The target is the bacterial chemotaxis protein CheW: MSTASLPLPEFVDDEQRQYLTFRVGRDLFGVATRYVREILEFHAITQVPMMPPLVRGVINLRGAVVPIIDLAERFGLGSTELGPRTCIVIVELQDADEAQLMGALVDAVTAVAEIEPRALRQAPAFGSRVPPEYIEDLARVDERFLTLLRMEQVLNVDQIAALAGQRNTPRLSLV

The starting design is an antibody Fv, with its heavy chain (HC) and light chain (LC) each numbered sequentially: VH: QVQLLESGAELARPGASVKLSCKASGYTFTGYWMQWVRQRPGQGLEWIGAIDPGNGDTRYSQKFKGKATLTADTSSSTASMQLSSLASEDSAVYYCARLTLDDSYWGQGTSVTVSS VL: DIQMTQSPSSLSASLGGKVTITCKANQDINEYLAWYQHKPGKGPRLLIYYASDLASGISSRFSGSGSGRDYSFSISNLEPEDAATYYCLQSLKWPLTFGGGTKLEIK

The two are predicted to dock like this:
Amino acid sequence: MSTASLPLPEFVDDEQRQYLTFRVGRDLFGVATRYVREILEFHAITQVPMMPPLVRGVINLRGAVVPIIDLAERFGLGSTELGPRTCIVIVELQDADEAQLMGALVDAVTAVAEIEPRALRQAPAFGSRVPPEYIEDLARVDERFLTLLRMEQVLNVDQIAALAGQRNTPRLSLV
Amino acid sequence: QVQLLESGAELARPGASVKLSCKASGYTFTGYWMQWVRQRPGQGLEWIGAIDPGNGDTRYSQKFKGKATLTADTSSSTASMQLSSLASEDSAVYYCARLTLDDSYWGQGTSVTVSS
Amino acid sequence: DIQMTQSPSSLSASLGGKVTITCKANQDINEYLAWYQHKPGKGPRLLIYYASDLASGISSRFSGSGSGRDYSFSISNLEPEDAATYYCLQSLKWPLTFGGGTKLEIK
């Protein structure tokens, strides 16, 4: 499968709310387009030993090493099954005044949607399978719920690094 | 296919404790809250509480705090509810359920009878 | 806690008829309301979610409506298998709360 970058839609200013929508399992999610840098077709991911399952691996993006987080794993829904529509959404996040690139592995990218503030809904007690700290808002679009993600929480570098440290297990034997 | 299989009927004396189990299959156990609901004879449904097996978070109806204790074992995909200090009003059918916005799956119900 | 007041507590209706059941919340629940059917010896069955959306595999004879605090549920063209107890359930906030139930008898 090619590693070609998919064209990004043209993004508007911060005052207009556009979301890239994508599917994880049977559910729809959105991330503010201001975070999105690239959408890649799935390609071979270099696994990183001793990482939790949610760190699916890394890729080389024009010389930069970008970790790839399996969003299904992050949400406790198992692992993403690779298919012809599987994508990596490359986002840029701030970490201690530095920009960090992270990849989110998703089942499919669907659209870019503009969501008016009045379409936003409070998240219910258990309406989303996603922890409340990852949820910015819900939106009801075309009789479907779209979970708008707080991506800096979903891809929190410090939390992911802490989980990787907890999974470091000394080798017991080489024979 | 999603299935919730509850443990068998319980007969207990007042003051005893029982532990009810609910074994889940056909879905990722840690991805969904597990709810517990009871129905006393001739009464409506009462929500008892819920557990998130992914992190162990629990919620309880005020009526059942101190009465019910919810746990989950991710290695066996089993949710459990312990009922303590049983009294006659605790005689009921107890259900486990996986509820989402647009779907629900329920166990078959476990009868608990408390008699002196 | 959110309290759900369901009425009537029981009703009787003829085959082919229509019934309507109501639930009123003591605060806004933003349409996070479901309707369940419960028959003795079985687990409850989801009929309507998000106040008005028909659950998968459920007959269009069942319908729901409402917003804010006030919600209604109807069954049209009543059939013998509709005899059951019906419950509303709010899911906006913990603790989840059921209405008191409505026992429907078909005469």
């Amino acid at each position: 499968m090619s590693t070609a970058s998919l064209p990004l839609p043209e993004f508007v200013d911060d005052e207009q709310r556009q979301y890239l929508t994508f599917r994880v399992g049977r559910d729809l999610f959105g991330v503010a387009t201001r975070y999105v840098r690239e959408i890649l077709e799935f390609h071979a991911i270099t696994q990183v030993p001793m990482m939790p399952p949610l760190v699916r691996g890394v890729i080389n993006l024009r010389g930069a090493v970008v970790p790839i987080i399996d969003l299904a794993e992050r949400f406790g829904l198992g692992s993403t099954e690779l298919g012809p529509r599987t994508c990596i959404v490359i986002v840029e996040l701030q970490d201690a005044d530095e920009a960090q690139l992270m990849g989110a592995l998703v089942d499919a990218v669907t659209a870019v949607a503009e969501i008016e503030p009045r379409a936003l809904r409070q998240a219910p007690a258990f309406g989303s399978r996603v922890p409340p700290e990852y949820i910015e808002d819900l939106a009801r679009v075309d009789e479907r719920f779209l979970t708008l993600l707080r991506m800096e929480q979903v891809l929190n570098v410090d939390q992911i690094a802490a989980l990787a440290g907890q999974r470091n297990t000394p080798r017991l034997s080489l024979v | 296919q999603v299935q919730l299989l509850e443990s068998g009927a319980e007969l207990a004396r007042p003051g005893a404790s029982v532990k009810l189990s609910c074994k889940a299959s056909g879905y990722t156990f840690t991805g969904y809250w597990m709810q517990w609901v009871r129905q006393r004879p001739g009464q409506g449904l009462e929500w008892i509480g819920a557990i998130d097996p992914g992190n162990g978070d629990t919620r309880y109806s005020q009526k059942f705090k101190g009465k019910a204790t919810l746990t989950a074992d991710t290695s066996s995909s089993t949710a459990s509810m312990q009922l303590s200090s049983l009294a006659s009003e605790d005689s009921a059918v107890y259900y486990c359920a996986r509820l989402t916005l647009d779907d629900s799956y329920w166990g078959q119900g476990t009868s608990v009878t408390v008699s002196s | 806690d959110i309290q759900m007041t369901q009425s009537p507590s029981s009703l009787s209706a003829s085959l082919g008829g229509k019934v309507t059941i109501t639930c009123k919340a003591n605060q806004d629940i933003n349409e996070y309301l479901a309707w369940y059917q419960h028959k003795p010896g079985k687990g409850p069955r989801l009929l309507i979610y998000y106040a008005s959306d028909l659950a998968s595999g459920i007959s269009s004879r069942f319908s729901g409506s409402g917003s804010g605090r006030d919600y209604s549920f109807s069954i049209s063209n009543l059939e013998p298998e509709d005899a059951a107890t019906y419950y509303c359930l709010q899911s906006l906030k913990w603790p989840l709360t059921f209405g008191g139930g409505t026992k429907l008898e078909i005469k």

All structures and changes in binding described here are computed predictions, and none has been checked by experiment.

The first mutant, LC Y50Q in CDR-L2, is predicted to be very harmful. LC Tyr50 lies against CheW Arg140 and Phe145, and with glutamine in its place the complex cannot be modelled reliably. These strand residues probably need the broad face of a ring to rest on.

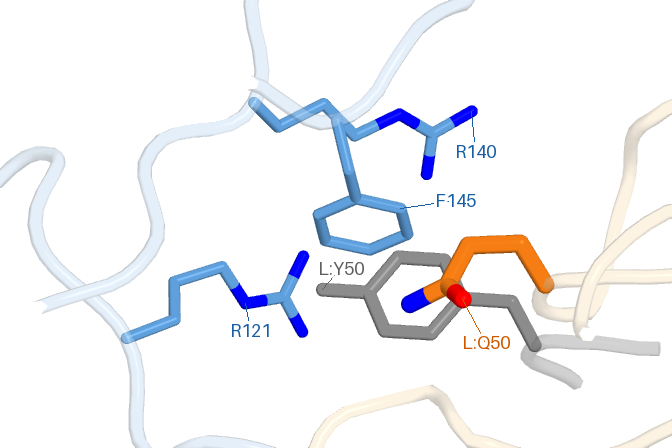
LC Y50Q is shown with CheW Arg121, Arg140 and Phe145, with the old side chain gray, the new one orange and target residues blue. These views use one predicted model apiece and draw its polar contacts as dashes; the discussion ignores those that don't recur across predictions.

LC N30D, in CDR-L1, is predicted to be harmless but no improvement. The asparagine only grazes CheW Gln122, whereas the aspartate hydrogen-bonds to it. Meanwhile HC Leu101 loses touch with CheW Pro124 and Gly127, which may cancel the gain. The starting sequence remains the working design.

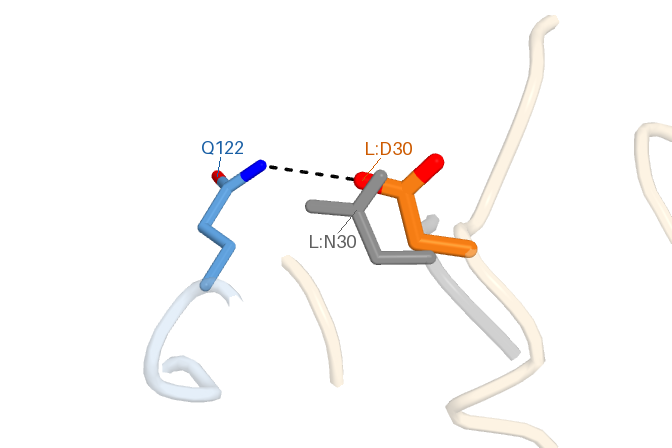
LC N30D is shown with CheW Gln122.

With HC T100L, in CDR-H3, the modelled interaction is essentially unchanged. The threonine brushes CheW Arg26 and Phe126. Leucine settles against CheW Gly127, and HC Thr30 gains a hydrogen bond to the backbone of CheW Gly76, but HC Leu101 again leaves Pro124 and Gly127. Contacts seem to be traded rather than added, and the replacement is dropped.

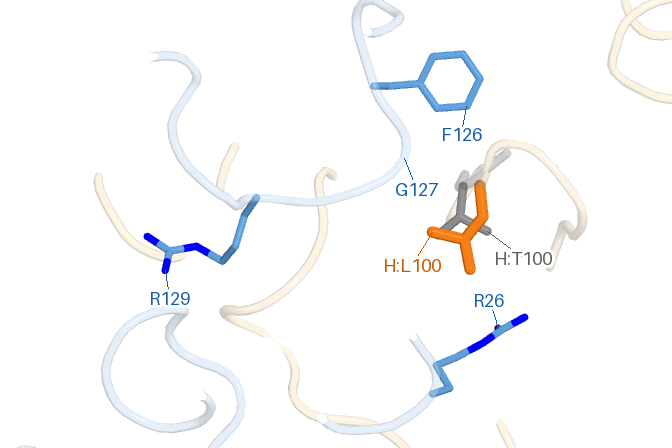
HC T100L is shown with CheW Arg26, Phe126, Gly127 and Arg129.

Combining HC T100S with LC Y32N is predicted to boost binding. In CDR-L1, asparagine keeps the tyrosine's hydrogen bond to the CheW Gln122 backbone but gives up its contact with Pro124, while HC Ser100 touches the target only lightly. The antibody shifts, bringing HC Leu101 against CheW Leu138, LC Tyr49 against Phe145 and LC Tyr50 against Arg121. HC Leu101 leaves Gly127, and CheW Arg26 loses both its salt bridge to HC Asp102 and its repulsive neighbor, HC Arg98. Smaller side chains may permit a better fit, though neither replacement can be credited alone. This mutant becomes the working design.

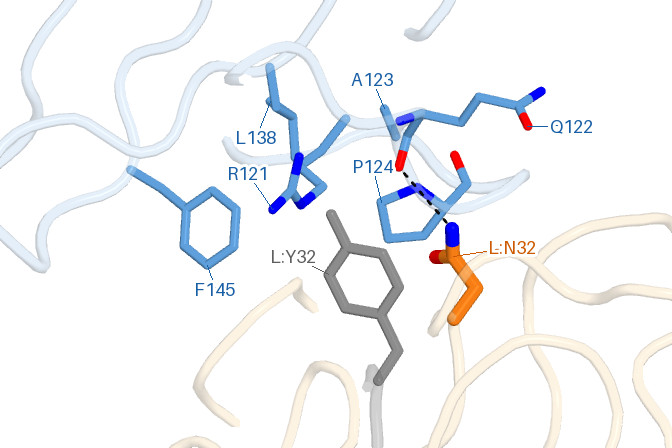
LC Y32N is shown with CheW Arg121, Gln122, Pro124, Leu138 and Phe145.

The pairing of HC Q35W and HC S100M is computed to be strongly unfavorable. HC Gln35, in CDR-H1, and HC Ser100 both sit at the fringe of CheW Phe126, and enlarging them leaves no dependable model of the complex. Crowding is a plausible cause, and the pair is discarded.

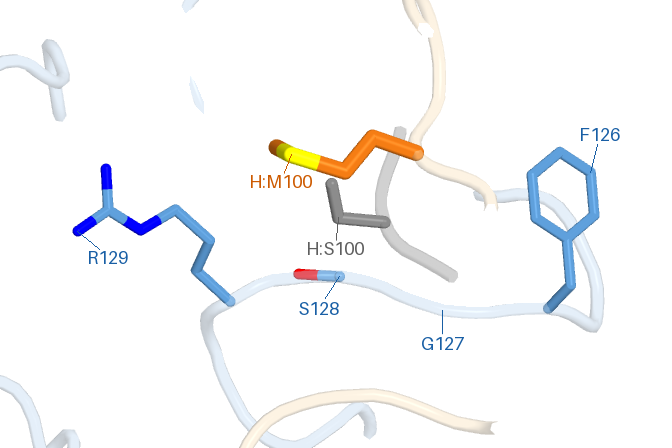
HC S100M is shown with CheW Phe126, Gly127, Ser128 and Arg129.

Together, HC S100Y, HC L101V and LC D53N are predicted to diminish binding sharply. Tyrosine adds bulk beside the target loop, valine shortens a side chain that reaches CheW Pro124, Ser128, Leu138 and Phe145, and asparagine removes the charge that pairs with CheW Arg140. No convincing binding mode emerges, and any of the three could be responsible.

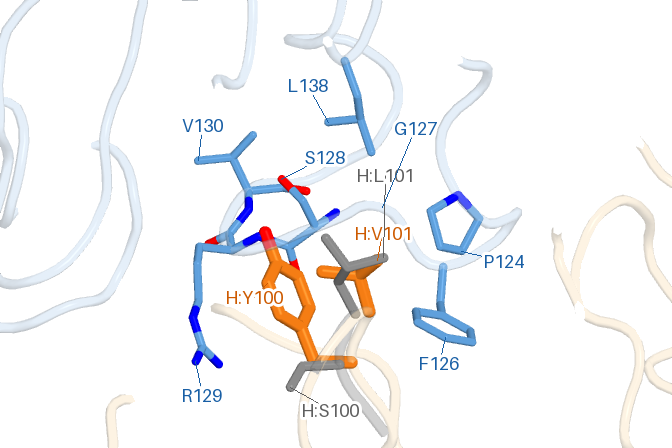
HC L101V and HC S100Y are overlaid on the earlier design's pose, with CheW Pro124, Phe126, Arg129 and Leu138.

LC S91I, in CDR-L3, makes the modelled interaction much weaker. The serine contacts CheW Phe126 and forms a main-chain hydrogen bond with Ala125. Isoleucine keeps both and also reaches Pro124. Neighboring residues gain contacts too, although LC Tyr50 loses its hydrogen bond to the CheW Gln122 backbone. These changes hardly account for so large a setback, and the serine stays.

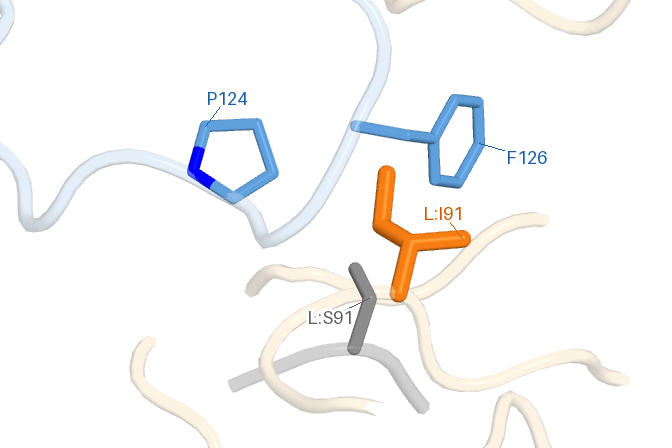
LC S91I is shown with CheW Pro124 and Phe126.

LC N30T is computed to be neutral and is not adopted. In the working design, LC Asn30 now hydrogen-bonds to CheW Gln122, which threonine merely skims. As with aspartate earlier, making or breaking this bond seems to matter little.

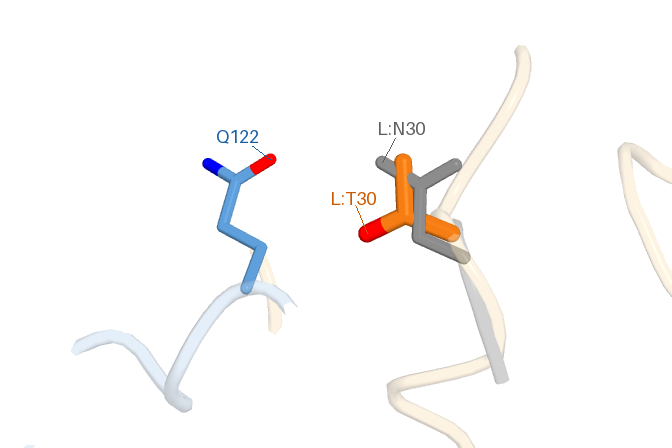
LC N30T is shown with CheW Gln122.

A mutant carrying HC S100G, LC L92N and LC W94V is predicted to be harmful. Glycine, like serine, makes little contact. In CDR-L3, asparagine loosens the leucine's hold on CheW Gln122, and valine keeps the tryptophan's contact with Phe126 but not with Ala125. HC Gln35, Trp47 and Ala50 close in on CheW Phe126, while HC Leu99 leaves it, HC Leu101 leaves CheW Leu138 and LC Tyr49 leaves Phe145. The lost nonpolar contacts apparently outweigh the new ones, and all three replacements are set aside.

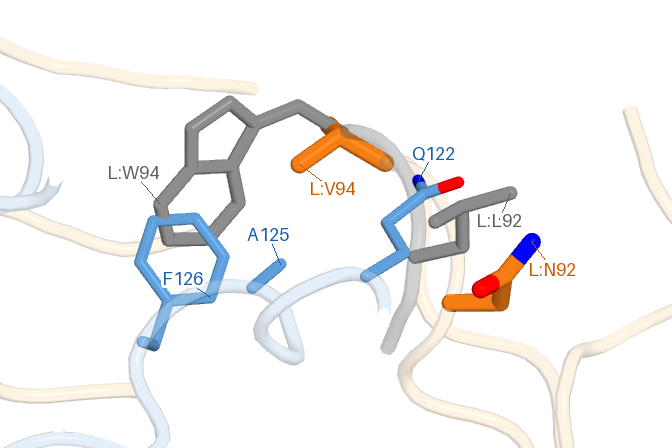
LC W94V and LC L92N are shown with CheW Gln122, Ala125 and Phe126.

For LC S91Y, the computed effect is highly unfavorable. Like isoleucine, tyrosine preserves the serine's contacts with CheW Ala125 and Phe126 and adds Pro124, so the contacts again offer no explanation. That two quite different large residues fare badly suggests this position needs a small one.

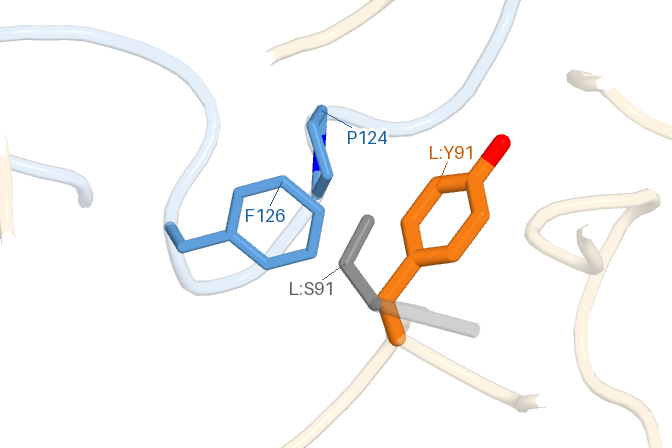
LC S91Y is shown with CheW Pro124 and Phe126.

The modelled interaction gets weaker with LC Y50F. The ring still meets CheW Arg121 and Phe145 and now touches Leu138, but the hydrogen bond to the Gln122 backbone disappears along with the hydroxyl. Since glutamine was predicted to be very harmful here, both ring and hydroxyl appear to count. Tyrosine is retained.

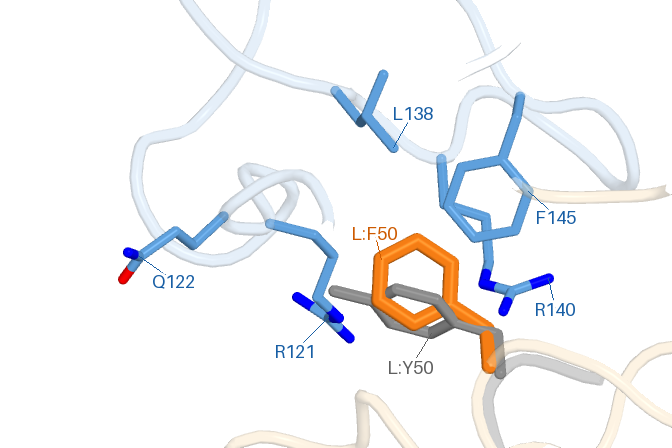
LC Y50F is shown with CheW Arg121, Gln122, Leu138, Arg140 and Phe145.

HC Y32S, HC W33P and HC L99F together are predicted to be helpful. In CDR-H1, serine gives up the tyrosine's glancing contacts with CheW Gly76, Leu77, Ser128 and Arg129. HC Pro33 and, in CDR-H3, HC Phe99 both meet CheW Phe126, as their predecessors did. No new partner explains the gain, but moving aromatic bulk from one loop to the other may cradle Phe126 better. All three replacements enter the working design.

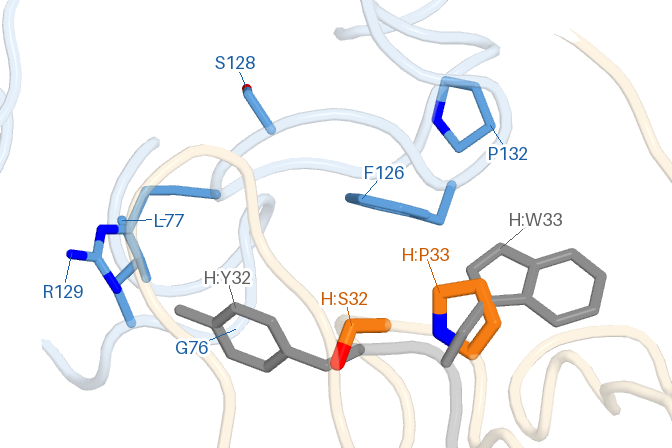
HC Y32S and HC W33P are shown with CheW Gly76, Leu77, Phe126, Arg129 and Pro132.

HC D102A, in CDR-H3, is predicted to diminish binding. The aspartate now forms a salt bridge with CheW Arg129, whereas alanine has no lasting contact with the target. Losing this charge pair is the likely cause, so the aspartate is kept.

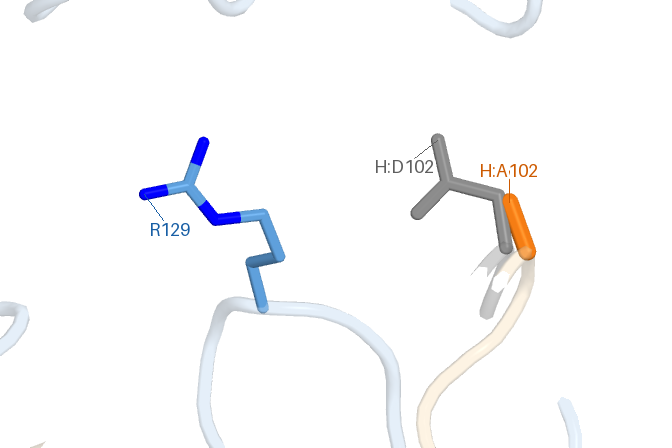
HC D102A is shown with CheW Arg129.

The combination of HC P33I, HC L101K and LC Y50L is computed to be very unfavorable, and the antibody finds no reliable placement. Isoleucine alters the surface facing CheW Phe126, lysine brings a charge to the nonpolar patch of Pro124, Leu138 and Phe145, and leucine removes the tyrosine's ring and hydroxyl. The last two look chemically costly, but their effects cannot be separated.

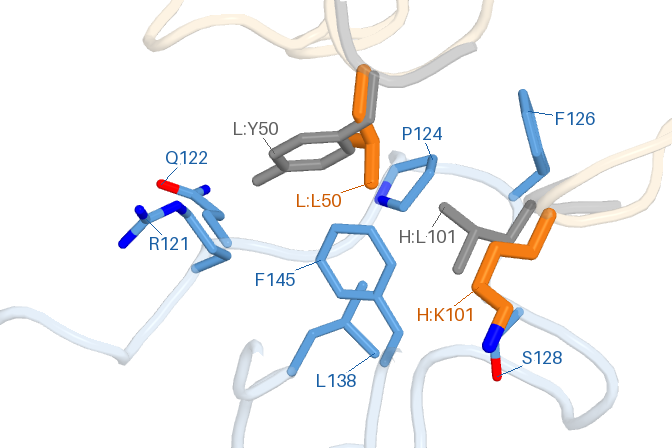
HC L101K and LC Y50L are overlaid on the earlier design's pose, with CheW Arg121, Gln122, Pro124, Leu138 and Phe145.

With HC D52S, HC S100N and LC Y50N, the modelled interaction becomes far weaker, again without a trustworthy structure. The serine removes a negative charge in CDR-H2 near CheW Glu133, which in principle relieves repulsion, and HC Asn100 replaces a residue with only faint contacts. Any benefit may be masked by the loss of LC Tyr50, in keeping with the earlier mutants at that position.

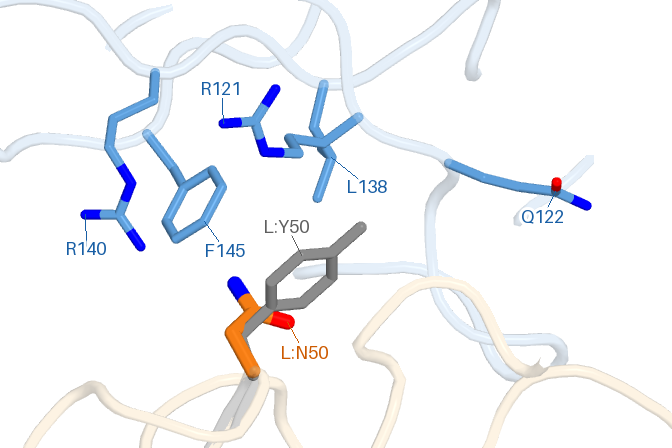
LC Y50N is overlaid on the earlier design's pose, with CheW Arg121, Gln122, Arg140 and Phe145.

HC S100G, LC N32Y and LC K93T are jointly predicted to be very harmful. The restored LC Tyr32 touches CheW Pro124 but lacks the asparagine's hydrogen bond to the Gln122 backbone, while the other two positions remain marginal. The antibody shifts, so that HC Leu101 regains CheW Gly127, HC Asp52 moves away from Glu133 and HC Thr28 loses its hold on Gly76. The result fits a preference for LC Asn32 without proving it, and the working design stands.

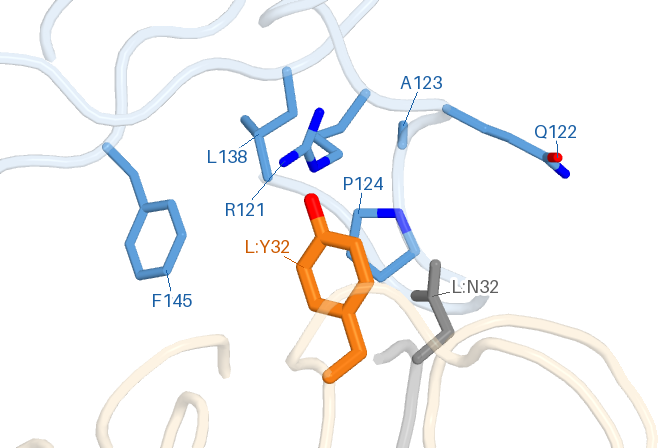
LC N32Y is shown with CheW Arg121, Gln122, Ala123 and Pro124.

HC P33F is computed to be favorable and is carried forward. Proline contacts only CheW Phe126, whereas phenylalanine also reaches Pro132 in a nearby helix. Because this replacement is made alone, the gain can be assigned to it, and probably comes from the wider nonpolar contact.

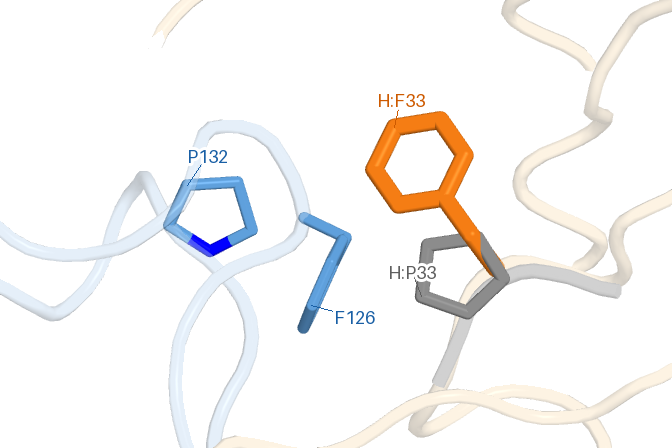
HC P33F is shown with CheW Phe126 and Pro132.

This mutant is the best overall, with a confidently modelled interface and much stronger predicted binding than the start. It carries HC Y32S, W33F, L99F and T100S, along with LC Y32N: VH: QVQLLESGAELARPGASVKLSCKASGYTFTGSFMQWVRQRPGQGLEWIGAIDPGNGDTRYSQKFKGKATLTADTSSSTASMQLSSLASEDSAVYYCARFSLDDSYWGQGTSVTVSS VL: DIQMTQSPSSLSASLGGKVTITCKANQDINENLAWYQHKPGKGPRLLIYYASDLASGISSRFSGSGSGRDYSFSISNLEPEDAATYYCLQSLKWPLTFGGGTKLEIK

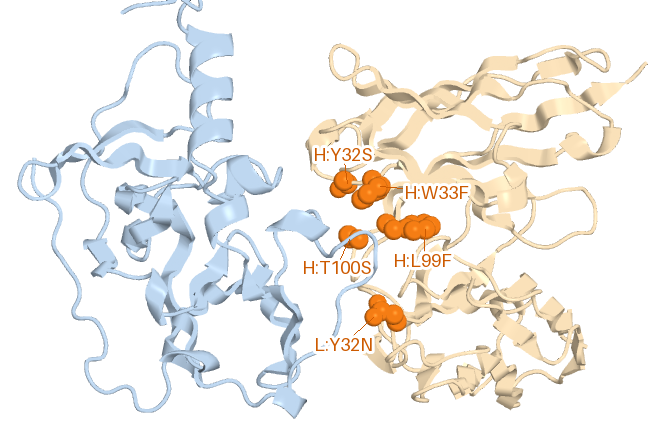
The final complex is shown with CheW pale blue, the antibody pale orange and side chains that differ from the start as orange spheres.

Against CheW, the predictions favor a binder that grips the loop from Arg121 to Arg129 and surrounds Phe126 with nonpolar side chains, here HC Phe33, HC Phe99, LC Trp94 and LC Leu96. They favor tyrosine at LC 50, with its ring against CheW Arg121 and Phe145 and a hydrogen bond to the Gln122 backbone. A small serine suits LC 91, where the main chain pairs with CheW Ala125, and an acid suits HC 102, opposite CheW Arg129. Support is less direct for HC Leu101 on the Pro124, Leu138 and Phe145 patch, LC Asp53 opposite Arg140, and LC Asn32 beside Gln122, since these were changed only in combinations. LC 30 tolerates the small polar residues tried. The changes to avoid, by these predictions, are enlarging LC Ser91, stripping the ring or hydroxyl from LC Tyr50, and removing the charge of HC Asp102.